# Editing a minibinder against a DNA breaking-rejoining enzyme

The surface covered by the binder was largely helical, with hydrophobic and aromatic patches lying among charged side chains. It belonged to a DNA breaking-rejoining enzyme from Pseudomonadota, possibly a single domain of that protein. The binder was a 70-residue miniprotein with three helices. Nothing here was measured: every structure and every effect on binding is a prediction.

Target sequence: MCQDLDDEPRWLIGLISDSGMRLAEAAGLTKDDVVLNDKFPHINLRPHPWRQLKTQSSARIVPLVGVSLWAAQRAVAVSTNAFLFPKYCDEQECKANSASAALNKWMSPRVPKGCVVHSFRHSLRDRLRAIECPRDIVDRLGGWTVDGIGEAYGNGYPIHVLHKWMEAIA

Starting binder sequence: MSLAEILREYYREAREFARRNGPRNSNSFVKEFFDRRVRRHASLSPEERERLYRALWMRLLVYELVGPPR

Co-folded model of the target and the binder:
Amino acid sequence: MCQDLDDEPRWLIGLISDSGMRLAEAAGLTKDDVVLNDKFPHINLRPHPWRQLKTQSSARIVPLVGVSLWAAQRAVAVSTNAFLFPKYCDEQECKANSASAALNKWMSPRVPKGCVVHSFRHSLRDRLRAIECPRDIVDRLGGWTVDGIGEAYGNGYPIHVLHKWMEAIA
Amino acid sequence: MSLAEILREYYREAREFARRNGPRNSNSFVKEFFDRRVRRHASLSPEERERLYRALWMRLLVYELVGPPR
């Protein structure tokens, strides 16, 4: 009954729900961006010709934990080409607006008024704050540049630190 | 309790529910979840309660759609 989405939209929602990525960030990924065979599975989020990033701080390491790890594994396994979500992305463009519209249309009768796909990203921030994750780590995980002054994003928390905080909310 | 503290407790409880019952939710479950805990969130403002309610719905939707984590 609640499973009338195709596999790609399911894995796209799952990926966003525990990763903090914006929808366009996730929809434009390639399989090469996803690192699963690692002690700390993650995504190397970087700009591509078919999908730029919103800000300089958006380029980042995204830990894969919980539902997002499961979704990434399934998306890699089912994808038929180099793109993680072939339905929404190819060498010419990333159809993030189409994906957003379709997911929000599917969600609207199933969630309270005001809940949209972007709400998952806000929820992740609240989940991290609920365990008192330091603000600069929250901002690093979500690619936020609070106060309009970005820190150099090569400033580096090691991936195991980032993974620790994300595992705590998974 | 603060909104942050209540959110942390409710997310843990929702995860446990999803693991025990499989990928399922319903309006009656979410309502019962809140009714049983009214004293724990009674001090929250109406805006804070709405945020808590929406957050719980979104989390349970994910578990219904893709399954709970192990």
């Amino acid at each position: 009954m609640c499973q009338d989405l195709d596999d790609e939209p399911r894995w796209l929602i799952g990926l966003i729900s525990d990763s903090g990525m914006r929808l366009a960030e996730a929809a434009g990924l390639t399989k090469d961006d996803v690192v699963l065979n690692d002690k700390f599975p993650h995504i190397n989020l970087r700009p591509h010709p078919w999908r730029q990033l919103k800000t300089q701080s958006s380029a980042r390491i995204v830990p894969l934990v919980g539902v997002s790890l499961w979704a990434a594994q399934r998306a890699v396994a089912v994808s038929t080409n180099a793109f993680l979500f072939p339905k929404y992305c190819d060498e010419q463009e990333c159809k993030a607006n189409s994906a957003s519209a379709a997911l929000n249309k599917w969600m609207s009768p199933r969630v309270p008024k005001g809940c949209v796909v972007h709400s998952f990203r806000h929820s992740l921030r609240d989940r991290l704050r609920a365990i008192e994750c330091p603000r600069d780590i929250v901002d690093r995980l979500g690619g936020w540049t609070v106060d309009g002054i970005g820190e150099a994003y090569g400033n580096g928390y090691p991936i195991h630190v980032l993974h620790k905080w994300m595992e705590a909310i998974a | 309790m603060s909104l942050a503290e209540i959110l942390r407790e409710y997310y843990r409880e929702a995860r446990e529910f999803a693991r025990r019952n499989g990928p399922r939710n319903s309006n009656s479950f979410v309502k019962e979840f809140f009714d049983r805990r009214v004293r724990r969130h009674a001090s929250l403002s109406p805006e804070e309660r709405e945020r808590l309610y929406r957050a719980l719905w979104m989390r349970l939707l994910v578990y219904e759609l893709v399954g709970p984590p192990r």

At the start, binder helix 3 made most of the contacts, stretching from target Asp126 past Phe120 and Trp106 to Val67. Helix 1 lay against target Arg127 and Ala130, and the C-terminal tail reached target Trp70. Each step edited the working design, meaning the best so far, and was compared with it.

## Step 1. Leu61Ile/Glu64Arg

Leu61Ile/Glu64Arg, in helix 3, was predicted to be neutral. Leu61 had rested against target Trp106, Met107 and Arg110, whereas the β-branched isoleucine met Val111 instead. Position 64 stayed peripheral, trading a faint contact with target Cys2 for one with Arg110. Binder Arg51 also lost its salt bridge to target Asp126, with no evident net cost. The starting design was retained.

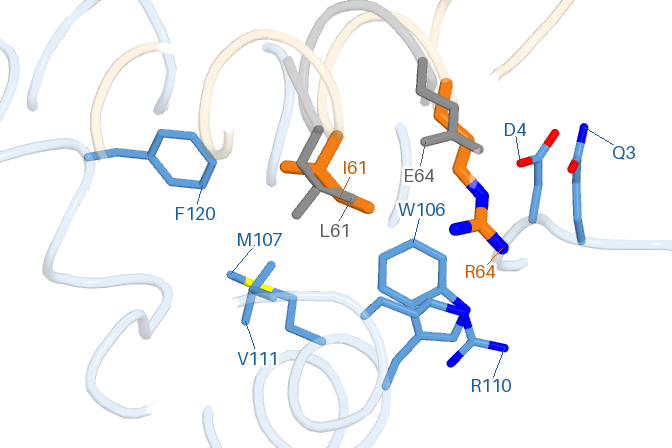
Leu61Ile/Glu64Arg near target Trp106, Met107, Arg110 and Val111, with old side chains in gray, new ones in orange and target residues in blue. The close-ups each come from a single predicted structure, whose polar contacts are dashed; only those that persist from model to model count as bonds in the text.

## Step 2. Glu64Met

Glu64Met left predicted affinity about the same. The glutamate had only grazed target Cys2, and methionine found no lasting partner, so this part of helix 3 seemed to offer little for a hydrophobic side chain to bury against. The edit was not kept.

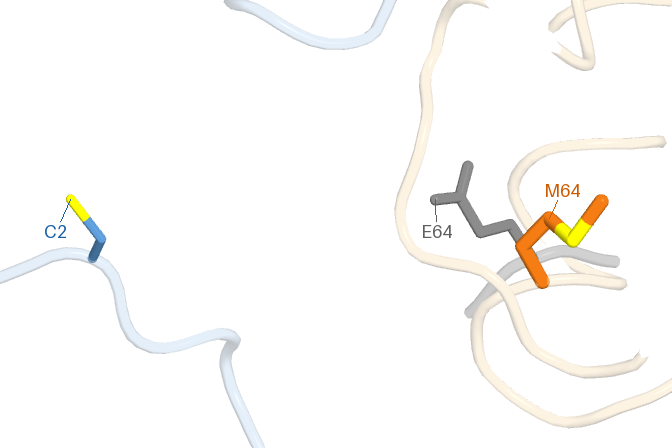
Glu64Met beside target Cys2.

## Step 3. Leu61Trp

With Leu61Trp, predicted affinity increased. The indole preserved leucine's contacts with target Trp106 and Met107 and reached Ile13 and Val111 in place of Arg110. A broad ring probably covered this hydrophobic patch more fully than either leucine or isoleucine. The backbone of binder Val66 also gained a hydrogen bond to target Trp70. Trp61 entered the working design.

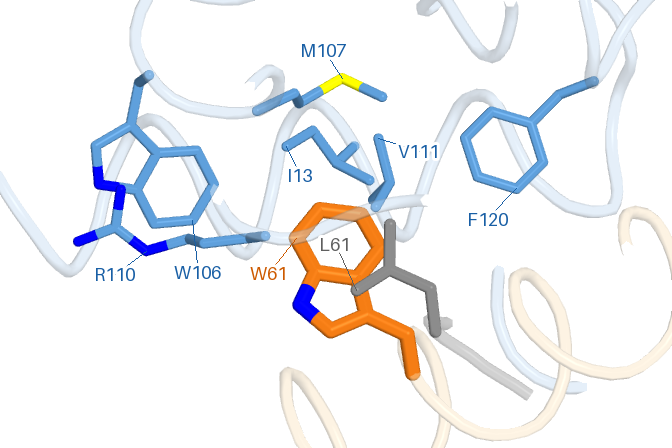
Leu61Trp among target Ile13, Trp106, Met107, Arg110 and Val111.

## Step 4. Asn27Lys/Arg70Gln

The pair Asn27Lys/Arg70Gln ranked better. Neither position 27 in helix 2 nor position 70 at the C-terminus held a steady contact with the target, before or after. Binder Arg54 newly leaned on target Pro112, but the contacts did not really explain the gain. Both edits were carried forward.

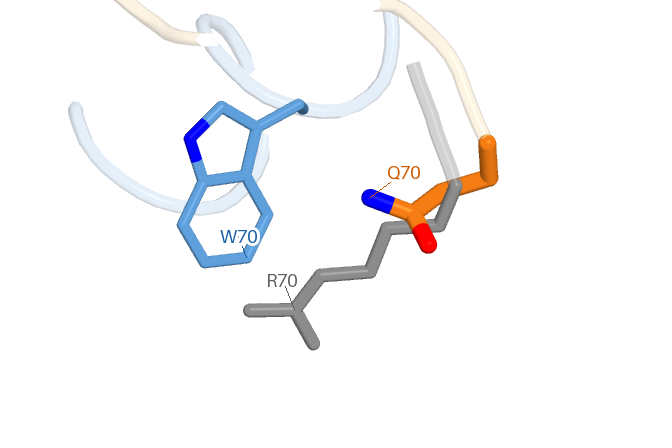
Arg70Gln near target Trp70.

## Step 5. Pro69Ala

Pro69Ala, in the tail, was predicted to weaken binding. Proline had sat against target Gly66 and Val67, and alanine made no stable contact. Binder Leu65 also parted from target Arg10, and binder Arg54 from target Pro112. The proline ring probably supplied both a nonpolar surface and a backbone restraint that held the tail in place. Pro69 stayed.

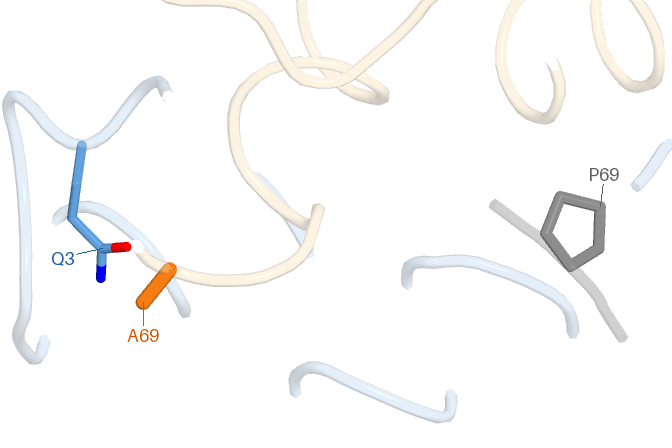
Pro69Ala near target Gln3, with the old binder laid onto the new pose.

## Step 6. Ser26Pro

Ser26Pro made no appreciable difference to predicted affinity. Neither residue engaged the target from this site in helix 2. Proline often disrupts a helix but appeared to be tolerated here. The working design was unchanged.

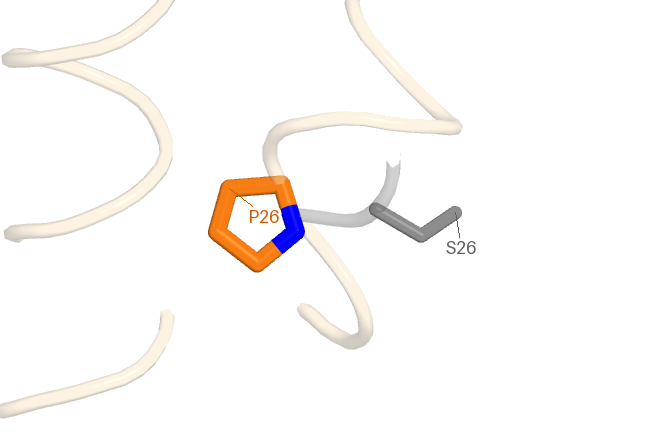
Ser26Pro, with the old binder laid onto the new pose and no target residue close enough to be drawn.

## Step 7. Leu65Met/Pro69Ala

Predicted affinity was far lower for Leu65Met/Pro69Ala. Near the end of helix 3, Leu65 had nestled against target Arg10, Ile13 and Trp106, while methionine touched only target Met1. Ala69 merely brushed target Gln3 and Arg10. Binder Val66 left target Trp11 and Val67, and new backbone hydrogen bonds to target Arg10 did not compensate.

The drop exceeded that for Pro69Ala alone, suggesting that the more flexible methionine added a cost in this setting. Both edits were discarded.

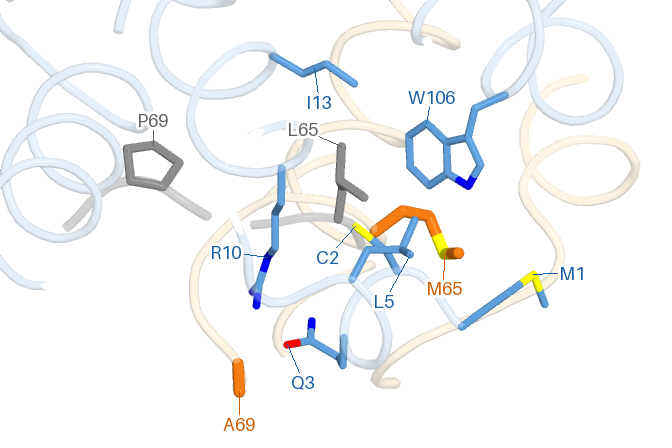
Leu65Met/Pro69Ala with target Met1, Gln3, Arg10, Ile13 and Trp106.

## Step 8. Arg59Gln/Leu65Met

Arg59Gln/Leu65Met was predicted to be deleterious. Arg59, in helix 3, had formed a salt bridge with target Asp18 while sitting close to the like charge of target Arg127. Glutamine gave up both interactions and hydrogen-bonded to Arg127. Met65 kept target Arg10 and Trp106 but lost Ile13. Poorer packing at position 65 would agree with step 7, although the lost salt bridge could also have mattered. Neither edit was adopted.

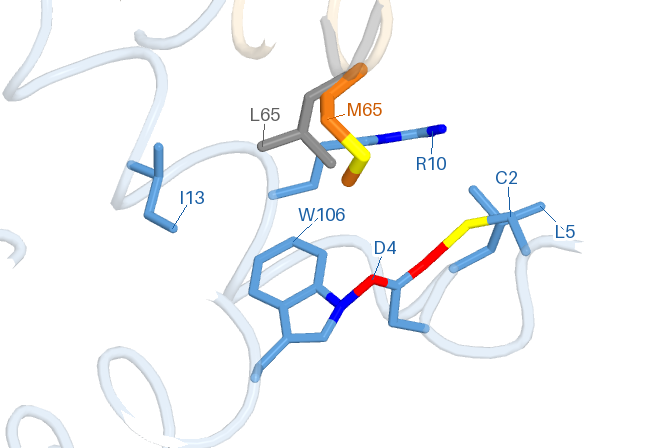
Leu65Met near target Arg10, Ile13 and Trp106.

## Step 9. Leu7Met/Arg59Gln

Leu7Met/Arg59Gln was predicted to strengthen binding. Leu7 in helix 1 had made no consistent contact, whereas the longer methionine reached target Asp126, Arg127 and Ala130. Gln59 only skimmed target Ser17, Asp18 and Arg127, again removing both the salt bridge and the repulsion. Added packing and relief of charge conflict were both plausible causes, and the pairing could not separate them. Both edits joined the working design.

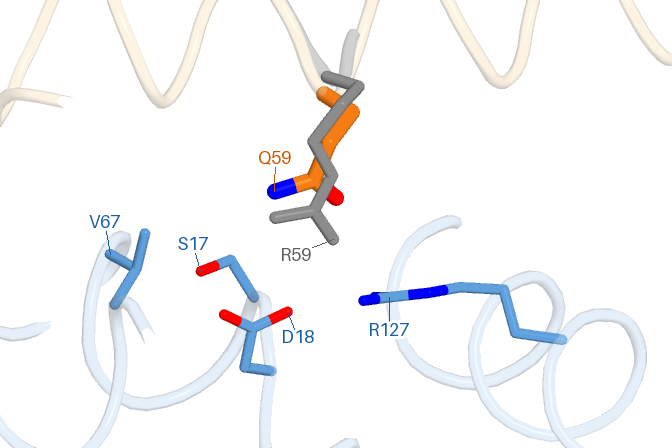
Arg59Gln near target Ser17, Asp18 and Arg127.

## Step 10. His41Phe/Trp57Ile

For His41Phe/Trp57Ile, predicted affinity was higher. Phenylalanine in helix 2 contacted target Ala130, where histidine had had no regular partner. In helix 3, Trp57 had covered target Val111 and Pro112, while the smaller isoleucine scarcely reached Pro112.

The pose shifted. Binder Tyr11 gained a hydrogen bond to target Arg127 and contact with Ile169, and binder Met7 exchanged target Asp126 for Ile131. The benefit may have come from this reseating of helix 1, but neither edit could be credited alone. Both were kept.

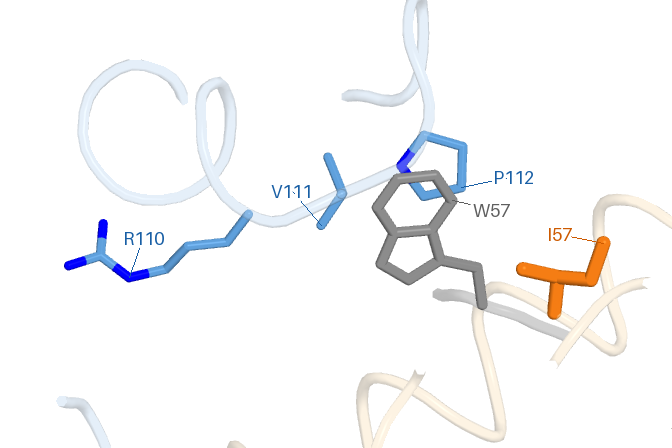
Trp57Ile beside target Arg110, Val111 and Pro112.

## Step 11. Leu56Tyr/Val66Met

Leu56Tyr/Val66Met, both in helix 3, ranked far worse. Leu56 had lightly touched target Arg127, and tyrosine had no steady partner. Val66 had lain against target Arg10, with a backbone hydrogen bond to it. Methionine lost that bond but spread across target Arg10, Trp11, Gly14, Val67, Trp70 and Ala71.

Elsewhere, binder Met7, Arg51 and Leu52 lost their packing with target Ile131, Asp126 and Ala130, respectively. Added bulk at either edited site may have levered the binder away from that patch. The pair was dropped.

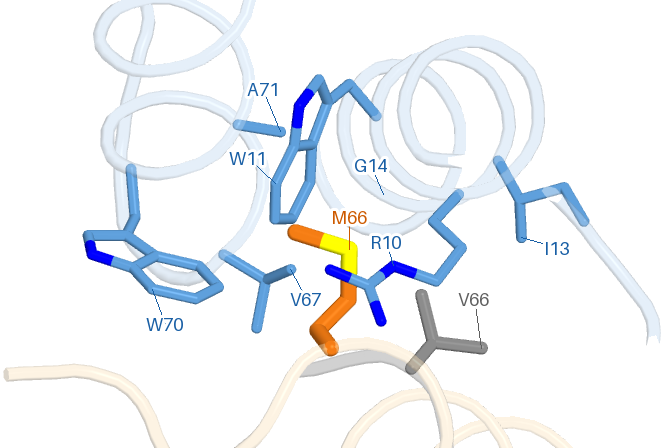
Val66Met among target Arg10, Trp11, Gly14, Val67, Trp70 and Ala71.

## Step 12. Ala4Ile/Val66Ala

Ala4Ile/Val66Ala was predicted to be beneficial. In helix 1, Ala4 had hardly reached target Ile131 and Ala168, whereas isoleucine settled against Ile131 and Trp165, a good match for a branched hydrocarbon. Ala66 made only light contact with target Arg10, Trp11, Gly14, Val67 and Trp70.

The backbone hydrogen bond to target Arg10 now came from binder Leu65, and binder Gly67 formed one to target Trp70. A small residue at 66 may have let the backbone approach, though its share could not be separated from that of Ile4. Both edits were carried forward.

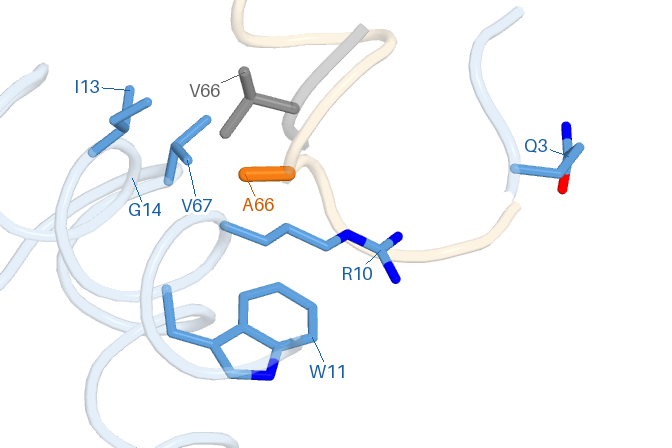
Val66Ala facing target Arg10, Trp11, Gly14 and Val67.

## Step 13. Glu64Arg

Predicted affinity decreased sharply with Glu64Arg. Glu64 had no persistent target contact, and arginine only grazed target Gln3. Binder Ser43 lost its hydrogen bond to target Glu132, while binder Arg51 and Val62 lost packing with target Asp126 and Val67.

The local contacts did not account for so large an effect. The same edit had been part of a neutral pair in step 1, so its cost apparently depended on the surrounding sequence or pose. Glu64 was retained.

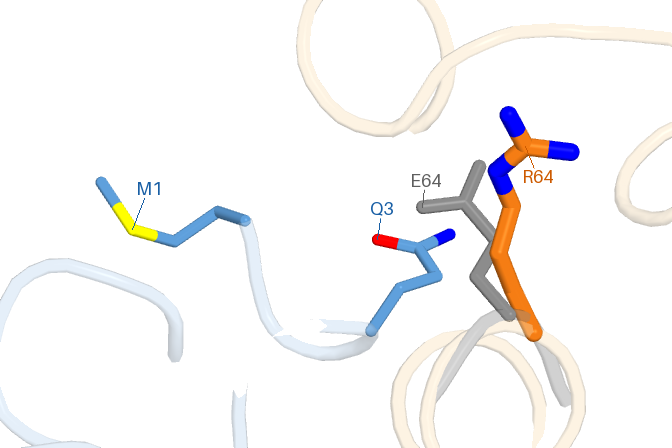
Glu64Arg near target Met1 and Gln3.

## Step 14. Ile4Gln/Gln59Lys

Ile4Gln/Gln59Lys was predicted to be strongly deleterious. The polar Gln4 kept target Ile131 but lost Trp165. By this stage, Gln59 had been hydrogen-bonding to both target Asp18 and Arg127. Lysine made a salt bridge with Asp18 but placed a positive charge beside Arg127, as the original arginine had. Binder Gly67 and Pro69 also lost their hold on target Trp70. Weaker packing, renewed repulsion or both could have been responsible. Neither edit was kept.

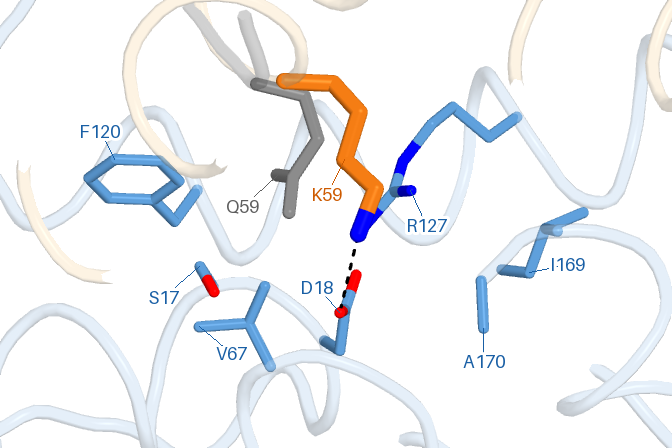
Gln59Lys with target Ser17, Asp18, Phe120 and Arg127.

## Step 15. Leu44Asp/Arg51Thr

Leu44Asp/Arg51Thr gave much lower predicted affinity. Leu44, in the loop before helix 3, had rested on target Arg129, and aspartate failed to engage that residue despite its opposite charge. Arg51 had lain along target Asp126 and formed a salt bridge with it, but the short threonine hardly reached it. Binder Ser43 also lost target Glu132, and binder Ile4 lost target Trp165. Together the edits seemed to loosen this end of the interface, and both were rejected.

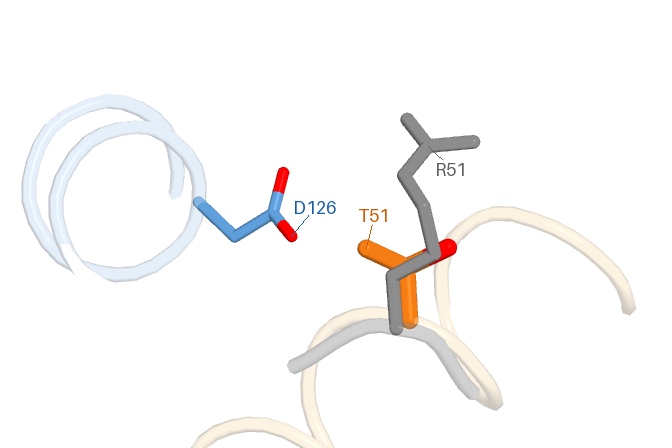
Arg51Thr beside target Asp126.

## Step 16. Met58Leu/Gln59Asp

The helix 3 pair Met58Leu/Gln59Asp was predicted to weaken binding greatly. Leucine maintained methionine's contacts with target Cys115, Ser119 and Phe120 but exchanged Met107 for Val111. Asp59 formed a salt bridge with target Arg127 and lost the hydrogen bond to Asp18, whose charge it now shared. Binder Ala55 lost contact with target Arg127, and binder Leu65 its backbone bond to target Arg10. Either the branched shape at 58 or the charge at 59 may have unsettled the helix. The working design stood.

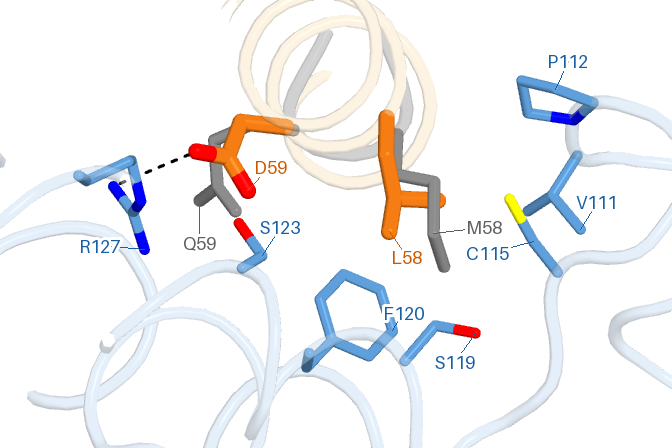
Met58Leu/Gln59Asp among target Val111, Cys115, Ser119, Phe120 and Arg127.

## The final design

The best design was the one from step 12, which ranked far better than the start and had a confidently predicted interface. It carried Ala4Ile/Leu7Met/Asn27Lys/His41Phe/Trp57Ile/Arg59Gln/Leu61Trp/Val66Ala/Arg70Gln.

Final binder sequence: MSLIEIMREYYREAREFARRNGPRNSKSFVKEFFDRRVRRFASLSPEERERLYRALIMQLWVYELAGPPQ

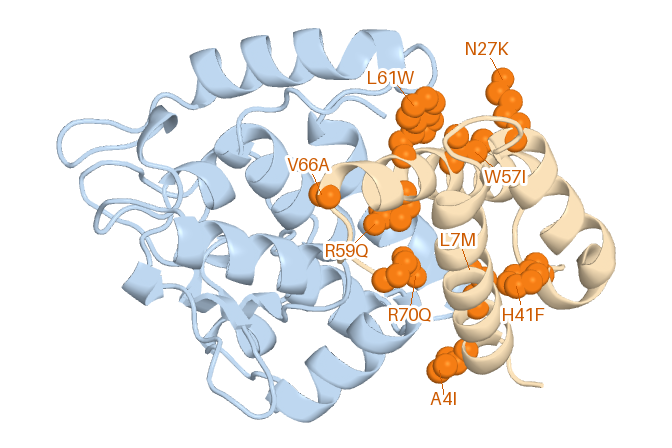
The whole final complex, with the target in pale blue, the binder in pale orange and side chains that differ from the start as orange spheres.

## What this target wants from a binder

The predictions favored a hydrophobic face on helix 3. Binder Met58 and Val62 met around target Phe120, and Leu65 lay against target Trp106. Tryptophan was preferred at binder position 61, although in the final pose it rested on target Arg110 rather than the wider patch it first covered. On helix 1, the favored design set nonpolar Ile4 against target Ile131 and Trp165, Met7 against Ile131, and Tyr11 against Arg127 and Ile169.

Between target Asp18 and Arg127, the predictions leaned toward a neutral side chain able to hydrogen-bond to both, as binder Gln59 did. Nearby, they favored keeping binder Arg51 opposite target Asp126, and binder Leu44 and Glu48 against target Arg129. At the other end, they favored a small residue at binder position 66 and proline at 69, with the tail lying along target Trp70.

The clearest changes to avoid were alanine at binder position 69 and, in the later design, arginine at 64. Methionine at 65, added bulk at 56 and 66, a polar residue at 4, leucine at 58, a new charge at 59, and aspartate at 44 with threonine at 51 were also disfavored, though each was tested only in a pair. Extra contacts or a new salt bridge did not ensure higher predicted affinity when contacts elsewhere were lost.